Mutations in a nanobody designed against cold shock-like protein CspD

Target, cold shock-like protein CspD from Pseudomonadota: MYTGMVKWFNNAKGYGFILSEDGGGDIFAHYSAIDMDGYKTLKAGQTVTFETEQGPKGLHATQIQAVEPQTEKQPSPEQQEPELAAN

Starting nanobody, numbered sequentially along the chain: QVQLVESGGGLVQTGDSLRLSCAASGRTFSLVEMGWFRQAPGKERELVAAIFLYLEDTYYADFAKGRFTISRDNAKNMLYLRMSSLKPEDTAVYYCAAEDKDGPSEDLKDANYWGQGTQVTVSS

The predicted pose of the binder on its target:
């Protein structure tokens, strides 16, 4: 299990990148890897926990879970402004 | 820096097929999305097709579905657009565009990198 901060996440397209705390570079994040109920989205600066797997261009994050120390531990859709991206 | 160079445009007749190429060079490992846009005289530039490089997912404008195919050769850093059943309304300058993972725009239409364009003219 790794911890990182969301570098950016494009809600319309449903993808972005996470910066791991250990400085290991950018890790690709797709909305389908977000392990949360409701809206599957991320915000820049958000702290997350995740696992990794090798993808075609580099590491992909899996089992992404939000960490919200200033609010509830399980963020609700009403507390997250971004929309889920769909193709 | 990434440089994009389109090729393969030309004059063809209605019903013909044509394959456009886009050669990417430079810091290409940082790219996350590429696509094709077109601009006809008197019209705004519009999306034709795009591909997400990390997922190899593709998407198409409605007018392109069933007639155009976007593809990529990862080893050669080439992006392709195969166009079939061409019509006079497909006449436009076709542009290659790419987004960088380090500072992407919110939409590919405002992408970091653009080619110079290649003219496609479809006669009736």
């Amino acid at each position: 299990m790794y911890t990182g901060m969301v570098k950016w996440f494009n809600n319309a397209k449903g993808y972005g990148f996470i910066l791991s705390e250990d400085g290991g570079g950018d890790i690709f994040a797709h909305y389908s890897a977000i392990d949360m109920d409701g809206y599957k989205t991320l915000k820049a600066g958000q702290t997350v926990t995740f696992e990794t797997e090798q993808g075609p261009k580099g590491l992909h994050a899996t089992q992404i879970q939000a960490v919200e120390p200033q609010t509830e531990k399980q963020p609700s859709p009403e507390q997250q402004e971004p929309e889920l991206a769909a193709n | 820096q990434v440089q994009l160079v389109e090729s393969g445009g030309g004059l063809v007749q209605t019903g013909d097929s044509l394959r456009l190429s886009c050669a990417a060079s430079g810091r290409t490992f940082s790219l996350v999305e590429m696509g094709w846009f077109r601009q006809a005289p008197g019209k705004e530039r519009e999306l034709v097709a795009a591909i997400f490089l990390y997922l190899e997912d593709t998407y198409y404008a409605d007018f392109a579905k069933g007639r155009f195919t976007i593809s990529r050769d990862n080893a050669k850093n080439m992006l392709y657009l195969r166009m079939s059943s061409l019509k006079p309304e497909d006449t436009a300058v076709y542009y290659c565009a790419a987004e960088d993972k380090d500072g992407p725009s919110e939409d590919l239409k405002d992408a970091n990198y653009w080619g110079q364009g290649t003219q496609v003219t479809v006669s009736s």

All structures and effects described here are predictions of a structural model, plausible but not verified by measurement.

1. Mutating Pro104 to Asn in CDR3 decreased predicted affinity relative to the starting design. The proline had rested against target Trp8, and with asparagine the model could not place the nanobody reliably. Proline offers a nonpolar ring to the indole and also stiffens its own loop, so a flexible, polar replacement may have given up both benefits. The starting design was kept.

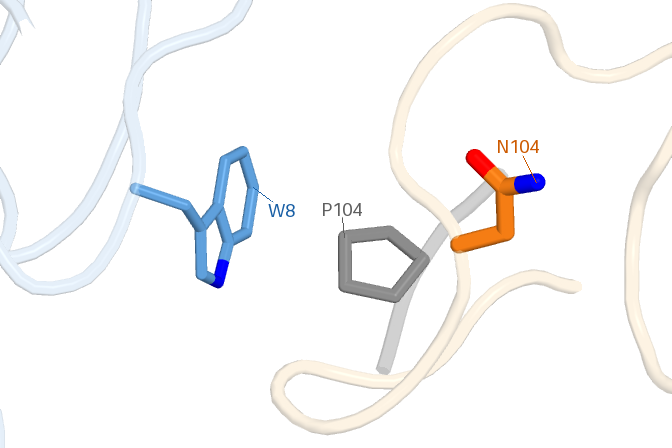
Pro104 to Asn beside target Trp8, with the variant laid onto the earlier pose (old side chain gray, new side chain orange, target residues blue). Throughout, dashed lines are the polar contacts of just the one model drawn; the discussion ignores those that don't recur across predictions.

2. With Phe52 mutated to Met in CDR2, the nanobody was more likely to bind, by the model. Phenylalanine had contacted target Tyr15, whereas methionine lay against both Tyr15 and Phe28. Its unbranched, flexible side chain probably fitted between these aromatic residues more easily than a rigid ring did. This variant became the current lead.

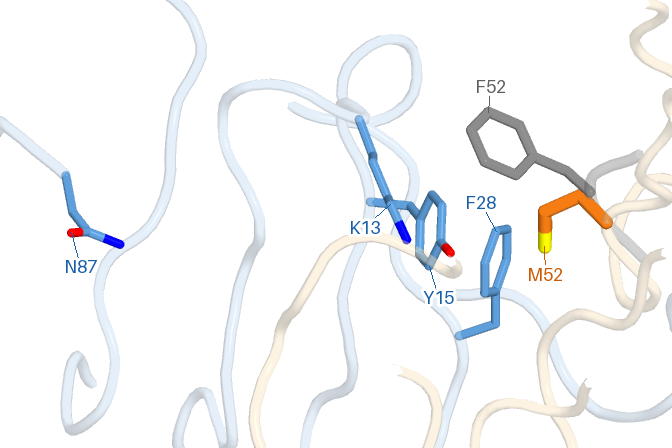
Phe52 to Met, shown with target Lys13, Tyr15 and Phe28.

3. Leu55 to Ser, also in CDR2, lowered predicted affinity and was not retained. Leucine had covered target Phe28 and His30, while the short serine only grazed His30. Elsewhere, binder Met52 lost its contact with target Phe28, and the backbone hydrogen bonds from binder Leu31 to target Lys57 and from binder Tyr54 to target His60 disappeared. The hydrophobic bulk of leucine therefore seemed to help seat the surrounding interface.

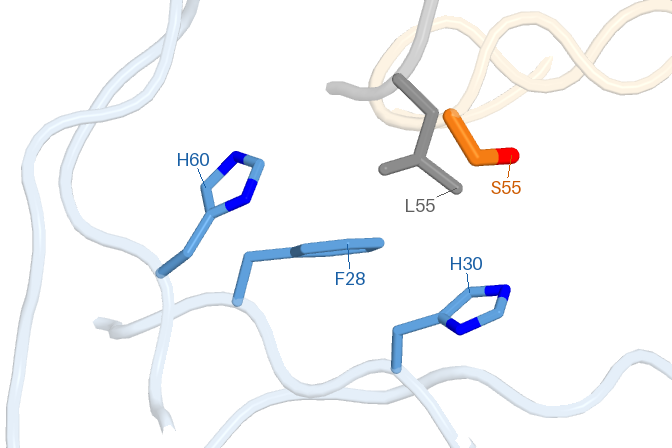
Leu55 to Ser, shown with target Phe28, His30 and His60.

4. A variant combining Tyr54 to Gln, Lys101 to Ile, Asp102 to Trp and Glu106 to Tyr was much less likely to bind, by the model. In the current lead, Tyr54 lay against target Phe17, Phe28 and Lys57 and made a backbone hydrogen bond to His60. Binder Lys101 contacted target Phe17, formed a salt bridge with Asp26 and made a backbone hydrogen bond to Trp8. Binder Asp102 paired with target Lys7, and binder Glu106 was only marginally involved. The variant, which had no dependable binding geometry, was discarded. Removing an aromatic ring and the charges needed for salt bridges was probably costly, but no single mutation could be blamed.

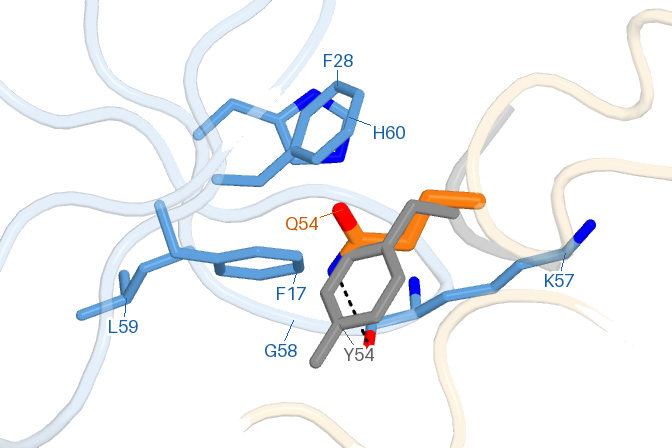
Tyr54 to Gln, shown with target Phe17, Phe28, Lys57 and His60.

5. Predicted affinity fell when Leu55 was changed to Glu, and the current lead stayed in place. The model did not settle on an arrangement for the complex, so the glutamate's contacts could not be read. A carboxylate is costly to remove from water and was presumably a poor substitute for leucine against the rings of target Phe28 and His30.

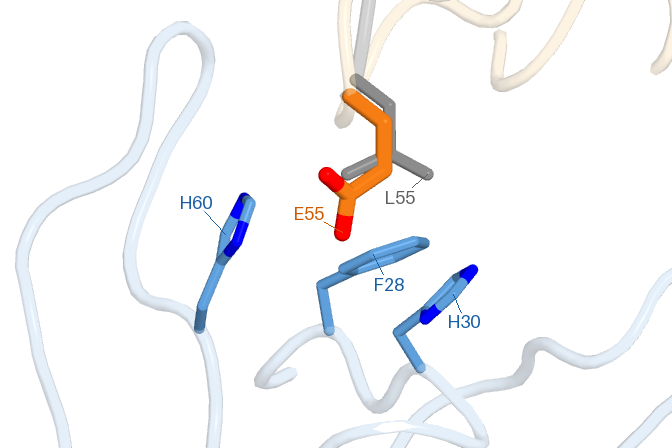
Leu55 to Glu, shown with target Phe28, His30 and His60.

6. Tyr54 to Met caused a large decrease in predicted affinity and was dropped. Tyrosine had spanned target Phe17, Phe28 and Lys57, and without it the position of the nanobody became uncertain. Methionine is hydrophobic but has no broad, flat face, which suggested that shape mattered here as well as nonpolar character.

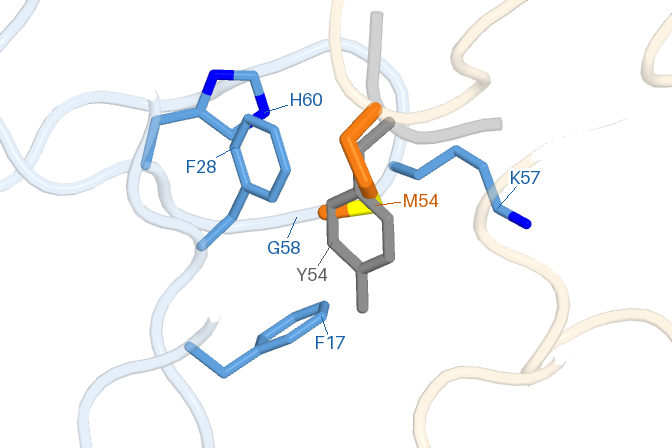
Tyr54 to Met, shown with target Phe17, Phe28, Lys57 and His60.

7. Replacing Asp102 with Glu in CDR3 left predicted affinity essentially unchanged. Either acid formed a salt bridge with target Lys7 while lying near the like charge of target Asp26. The extra methylene thus altered neither the attraction nor the possible repulsion in any evident way, and the current lead kept its aspartate.

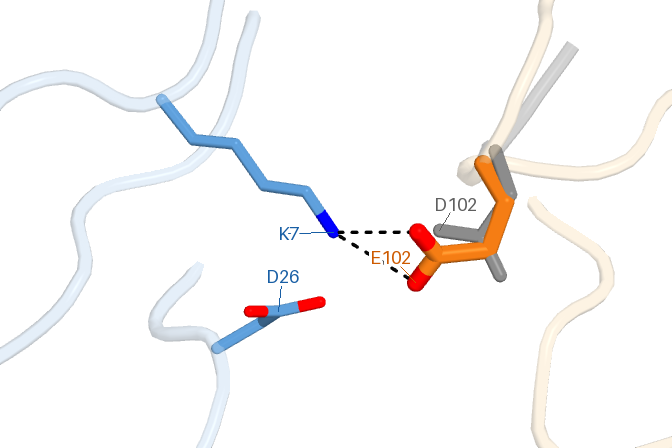
Asp102 to Glu beside target Lys7 and Asp26, with the old binder laid onto the new pose.

8. Phe29 to Asn, Glu33 to Leu, Tyr54 to Glu and Lys101 to Arg together reduced predicted affinity sharply. In CDR1 of the current lead, Phe29 made a backbone hydrogen bond to target Lys57, and Glu33 formed a salt bridge with target Lys13 and a hydrogen bond to Tyr15. Leucine could supply neither interaction of Glu33, and glutamate at binder position 54 put a charge where a ring had met aromatic residues. Arginine did preserve the positive charge at position 101. Because the model found no reliable placement and the mutations came together, their separate effects remained unknown. None was carried forward.

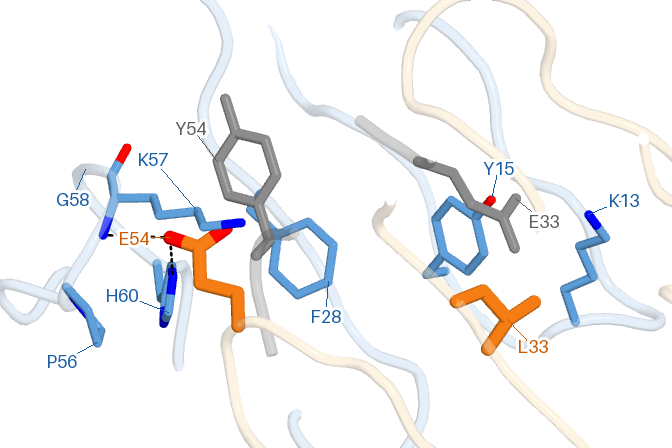
Tyr54 to Glu and Glu33 to Leu, shown with target Lys13, Tyr15, Phe28, Lys57 and His60.

9. Gly103 to Asp in CDR3 increased predicted affinity, and the variant became the current lead. Neither residue made a lasting contact with the target. The only new feature was that binder Lys101 came near target Lys7, a pairing of like charges that did not explain the gain. Replacing glycine may have limited the flexibility of the loop, although this was only an inference.

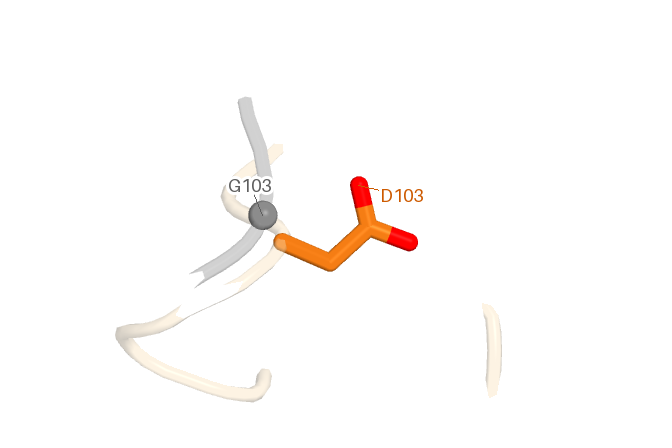
Gly103 to Asp, with no target residue close enough to be drawn.

10. Changing Tyr54 to Phe made the nanobody less likely to bind, by the model, and tyrosine was retained. Phenylalanine preserved the contacts with target Phe17, Phe28 and Lys57, as well as the backbone hydrogen bond to His60. The two side chains differ only by a hydroxyl group, so that group appeared to be useful, but the contacts did not reveal why.

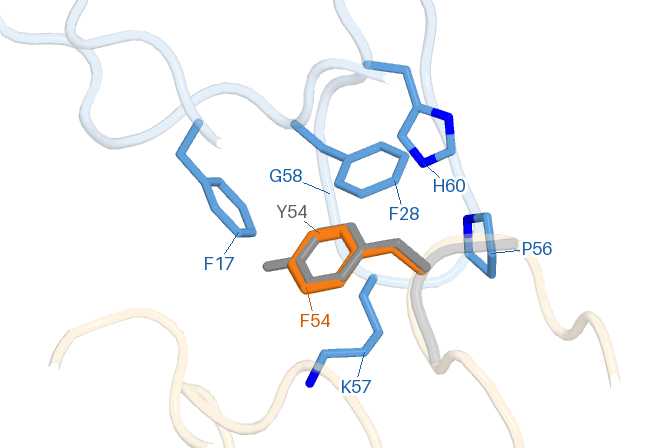
Tyr54 to Phe, shown with target Phe17, Phe28, Lys57 and His60.

11. The combination of Phe29 to Leu, Glu56 to Asp, Asp102 to Glu and Ser105 to Asp decreased predicted affinity and was set aside. Binder position 29 kept its backbone hydrogen bond to target Lys57, position 56 still brushed target Pro56, and position 102 still paired with target Lys7. Ser105 had been at the fringe of target Asn10 and Lys13, whereas Asp105 stayed near Asn10 only. Binder Lys101 was no longer close to target Lys7. These small shifts did not account for the decline, although the earlier neutral result for Glu102 pointed toward the other mutations.

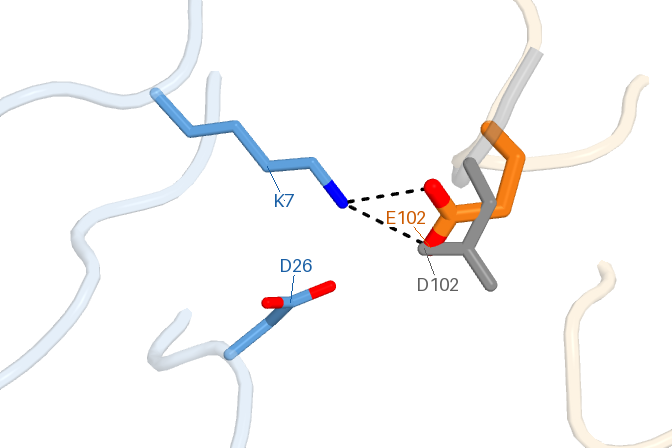
Asp102 to Glu, shown with target Lys7 and Asp26.

12. Phe29 to Ser had no appreciable effect on predicted affinity, so the current lead was unchanged. Serine made the same backbone hydrogen bond to target Lys57 as phenylalanine had. An interaction made through the main chain needs no particular side chain, which probably explained why so large a reduction in size was tolerated.

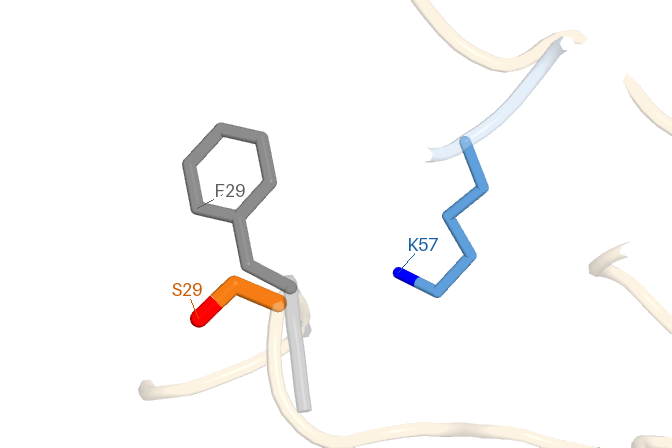
Phe29 to Ser, shown with target Lys57.

13. When Met52 was returned to Phe, predicted affinity dropped steeply. The residue kept its contact with target Tyr15 but no longer reached Phe28. This mirrored variant 2, now with Asp103 present, and supported the idea that a pliable side chain touching both rings suited this position. Methionine stayed in the current lead.

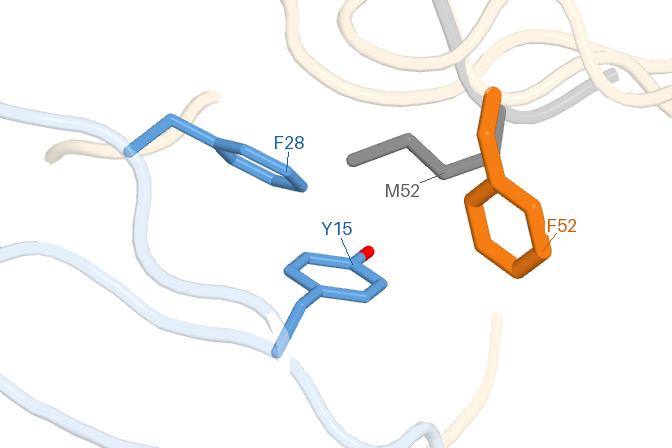
Met52 to Phe, shown with target Tyr15 and Phe28.

14. The Leu55 to Pro variant was far less likely to bind, by the model, and was not taken further. No trustworthy arrangement of the complex emerged. Although nonpolar, proline lacks the reach that leucine had toward target Phe28 and His30, and its constrained backbone may also have distorted CDR2 next to binder Tyr54.

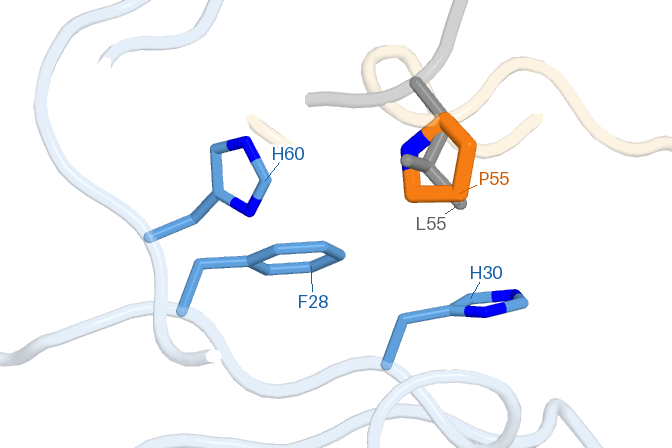
Leu55 to Pro, shown with target Phe28, His30 and His60.

15. Introducing Phe29 to Ser, Asp103 to Arg, Ser105 to Val and Asn112 to Asp together raised predicted affinity, and all four passed into the current lead. In CDR3, Val105 made a backbone hydrogen bond to target Asn10, which serine had only skimmed. Binder Ser29 kept the backbone bond to target Lys57, positions 103 and 112 had no persistent target contact, and binder Glu33 lost its hydrogen bond to target Tyr15. The branched valine may have favored a loop conformation able to meet Asn10, but its contribution was not isolated. The charge reversal at position 103 suggested that an acid was not required there.

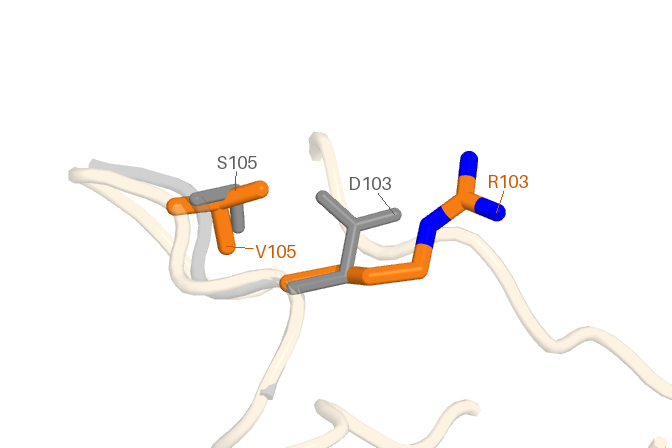
Ser105 to Val and Asp103 to Arg, with no target residue close enough to be drawn.

16. Thr28 to Trp in CDR1 decreased predicted affinity and was not adopted. Threonine had made only slight contact with target Lys57, whereas tryptophan formed a backbone hydrogen bond to it. The contacts therefore did not explain the result. The bulky indole may have carried a steric or conformational cost that outweighed the added bond.

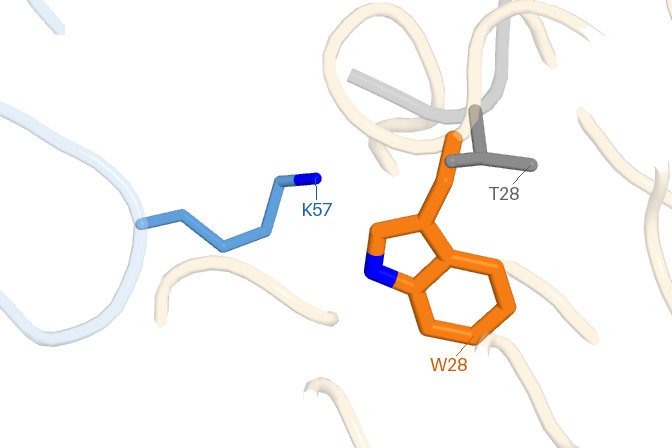
Thr28 to Trp, shown with target Lys57.

17. A variant carrying Ser30 to Tyr, Tyr54 to Phe, Glu56 to Ile and Lys101 to Asn was less likely to bind than the current lead, by the model, and was rejected. Binder Asn101 hydrogen-bonded to target Lys7, Trp8 and Asp26 and still contacted Phe17, but the salt bridge to Asp26 was gone. Binder Phe54 kept the contacts of tyrosine, position 30 exchanged a light touch on target Lys57 for one on Asp26, and position 56 lost its slight contact with target Pro56. In CDR1, Glu33 regained its bond to target Tyr15, while Val32 lost contact with Tyr15 and Ser29 lost its bond to Lys57. Phe54 had already been unfavorable alone, so the decrease could not be assigned to the lost salt bridge.

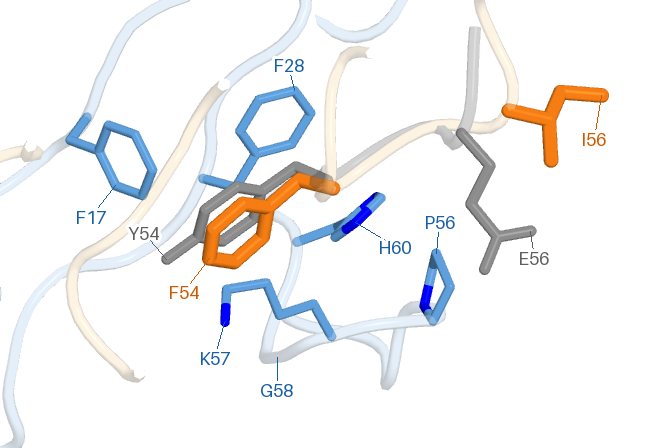
Tyr54 to Phe and Glu56 to Ile near target Phe17, Phe28, Pro56, Lys57 and His60, with the old binder laid onto the new pose.

18. Asp102 to Glu, applied to the current lead, gave about the same predicted affinity. The salt bridge with target Lys7 and the proximity to target Asp26 both persisted. Binder Lys101 was no longer near target Lys7, but relieving this like-charge pairing brought no clear benefit. As in variant 7, either acid appeared adequate, and aspartate was kept.

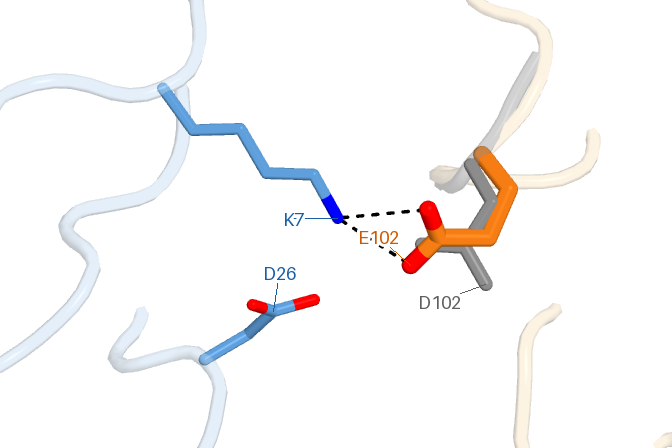
Asp102 to Glu, shown with target Lys7 and Asp26.

19. With Tyr54 mutated to Met in the current lead, predicted affinity decreased, though less severely than in variant 6. Methionine maintained contact with target Phe28 and Lys57 and the backbone hydrogen bond to His60, but did not reach Phe17. Binder Ser29 also lost its bond to target Lys57, while binder Glu33 regained its bond to target Tyr15. The narrower side chain evidently covered less of the aromatic surface, a plausible cause of the decrease, and tyrosine was retained.

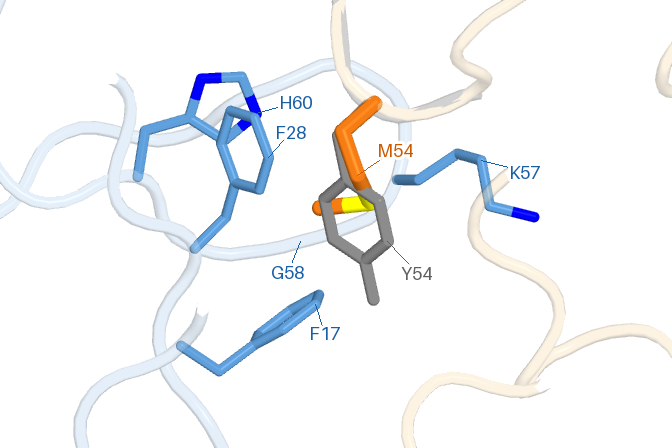
Tyr54 to Met, shown with target Phe17, Phe28, Lys57 and His60.

The best design overall was variant 15, which differed from the start by Phe29 to Ser, Phe52 to Met, Gly103 to Arg, Ser105 to Val and Asn112 to Asp. It was far more likely to bind than the starting nanobody, by the model, although confidence in its predicted interface was moderate.

Final nanobody: QVQLVESGGGLVQTGDSLRLSCAASGRTSSLVEMGWFRQAPGKERELVAAIMLYLEDTYYADFAKGRFTISRDNAKNMLYLRMSSLKPEDTAVYYCAAEDKDRPVEDLKDADYWGQGTQVTVSS

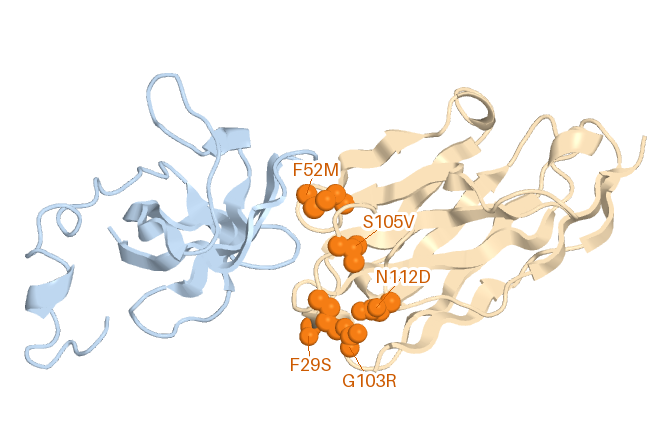
The whole final complex, with the target in pale blue, the binder in pale orange and the side chains that differ from the start as orange spheres.

The predictions favored a binder that covered the aromatic residues on the target's strands with closely fitting, largely nonpolar side chains. In CDR2 this meant flexible Met52 against target Tyr15 and Phe28, Tyr54 across target Phe17, Phe28 and Lys57, and Leu55 against target Phe28 and His30. Binder Pro104 was preferred to asparagine at target Trp8. Binder Val32, on target Tyr15 and Phe17, and Leu53, on target Lys57, completed this surface but were never varied.

Around that surface, the favored design supplied complementary charges: binder Glu33 and Glu99 for target Lys13, Lys101 for target Asp26, and an acid at position 102 for target Lys7, where Asp and Glu served equally. The need for these charges was not tested in isolation. Backbone hydrogen bonds joined binder positions 29 and 31 to target Lys57, 54 to His60, 101 to Trp8, and 105 and 106 to Asn10, and position 29 accepted either a small or a large side chain. The model disfavored phenylalanine at binder position 52, every tested replacement of Tyr54, a small polar residue, an acid or proline at 55, and tryptophan at 28.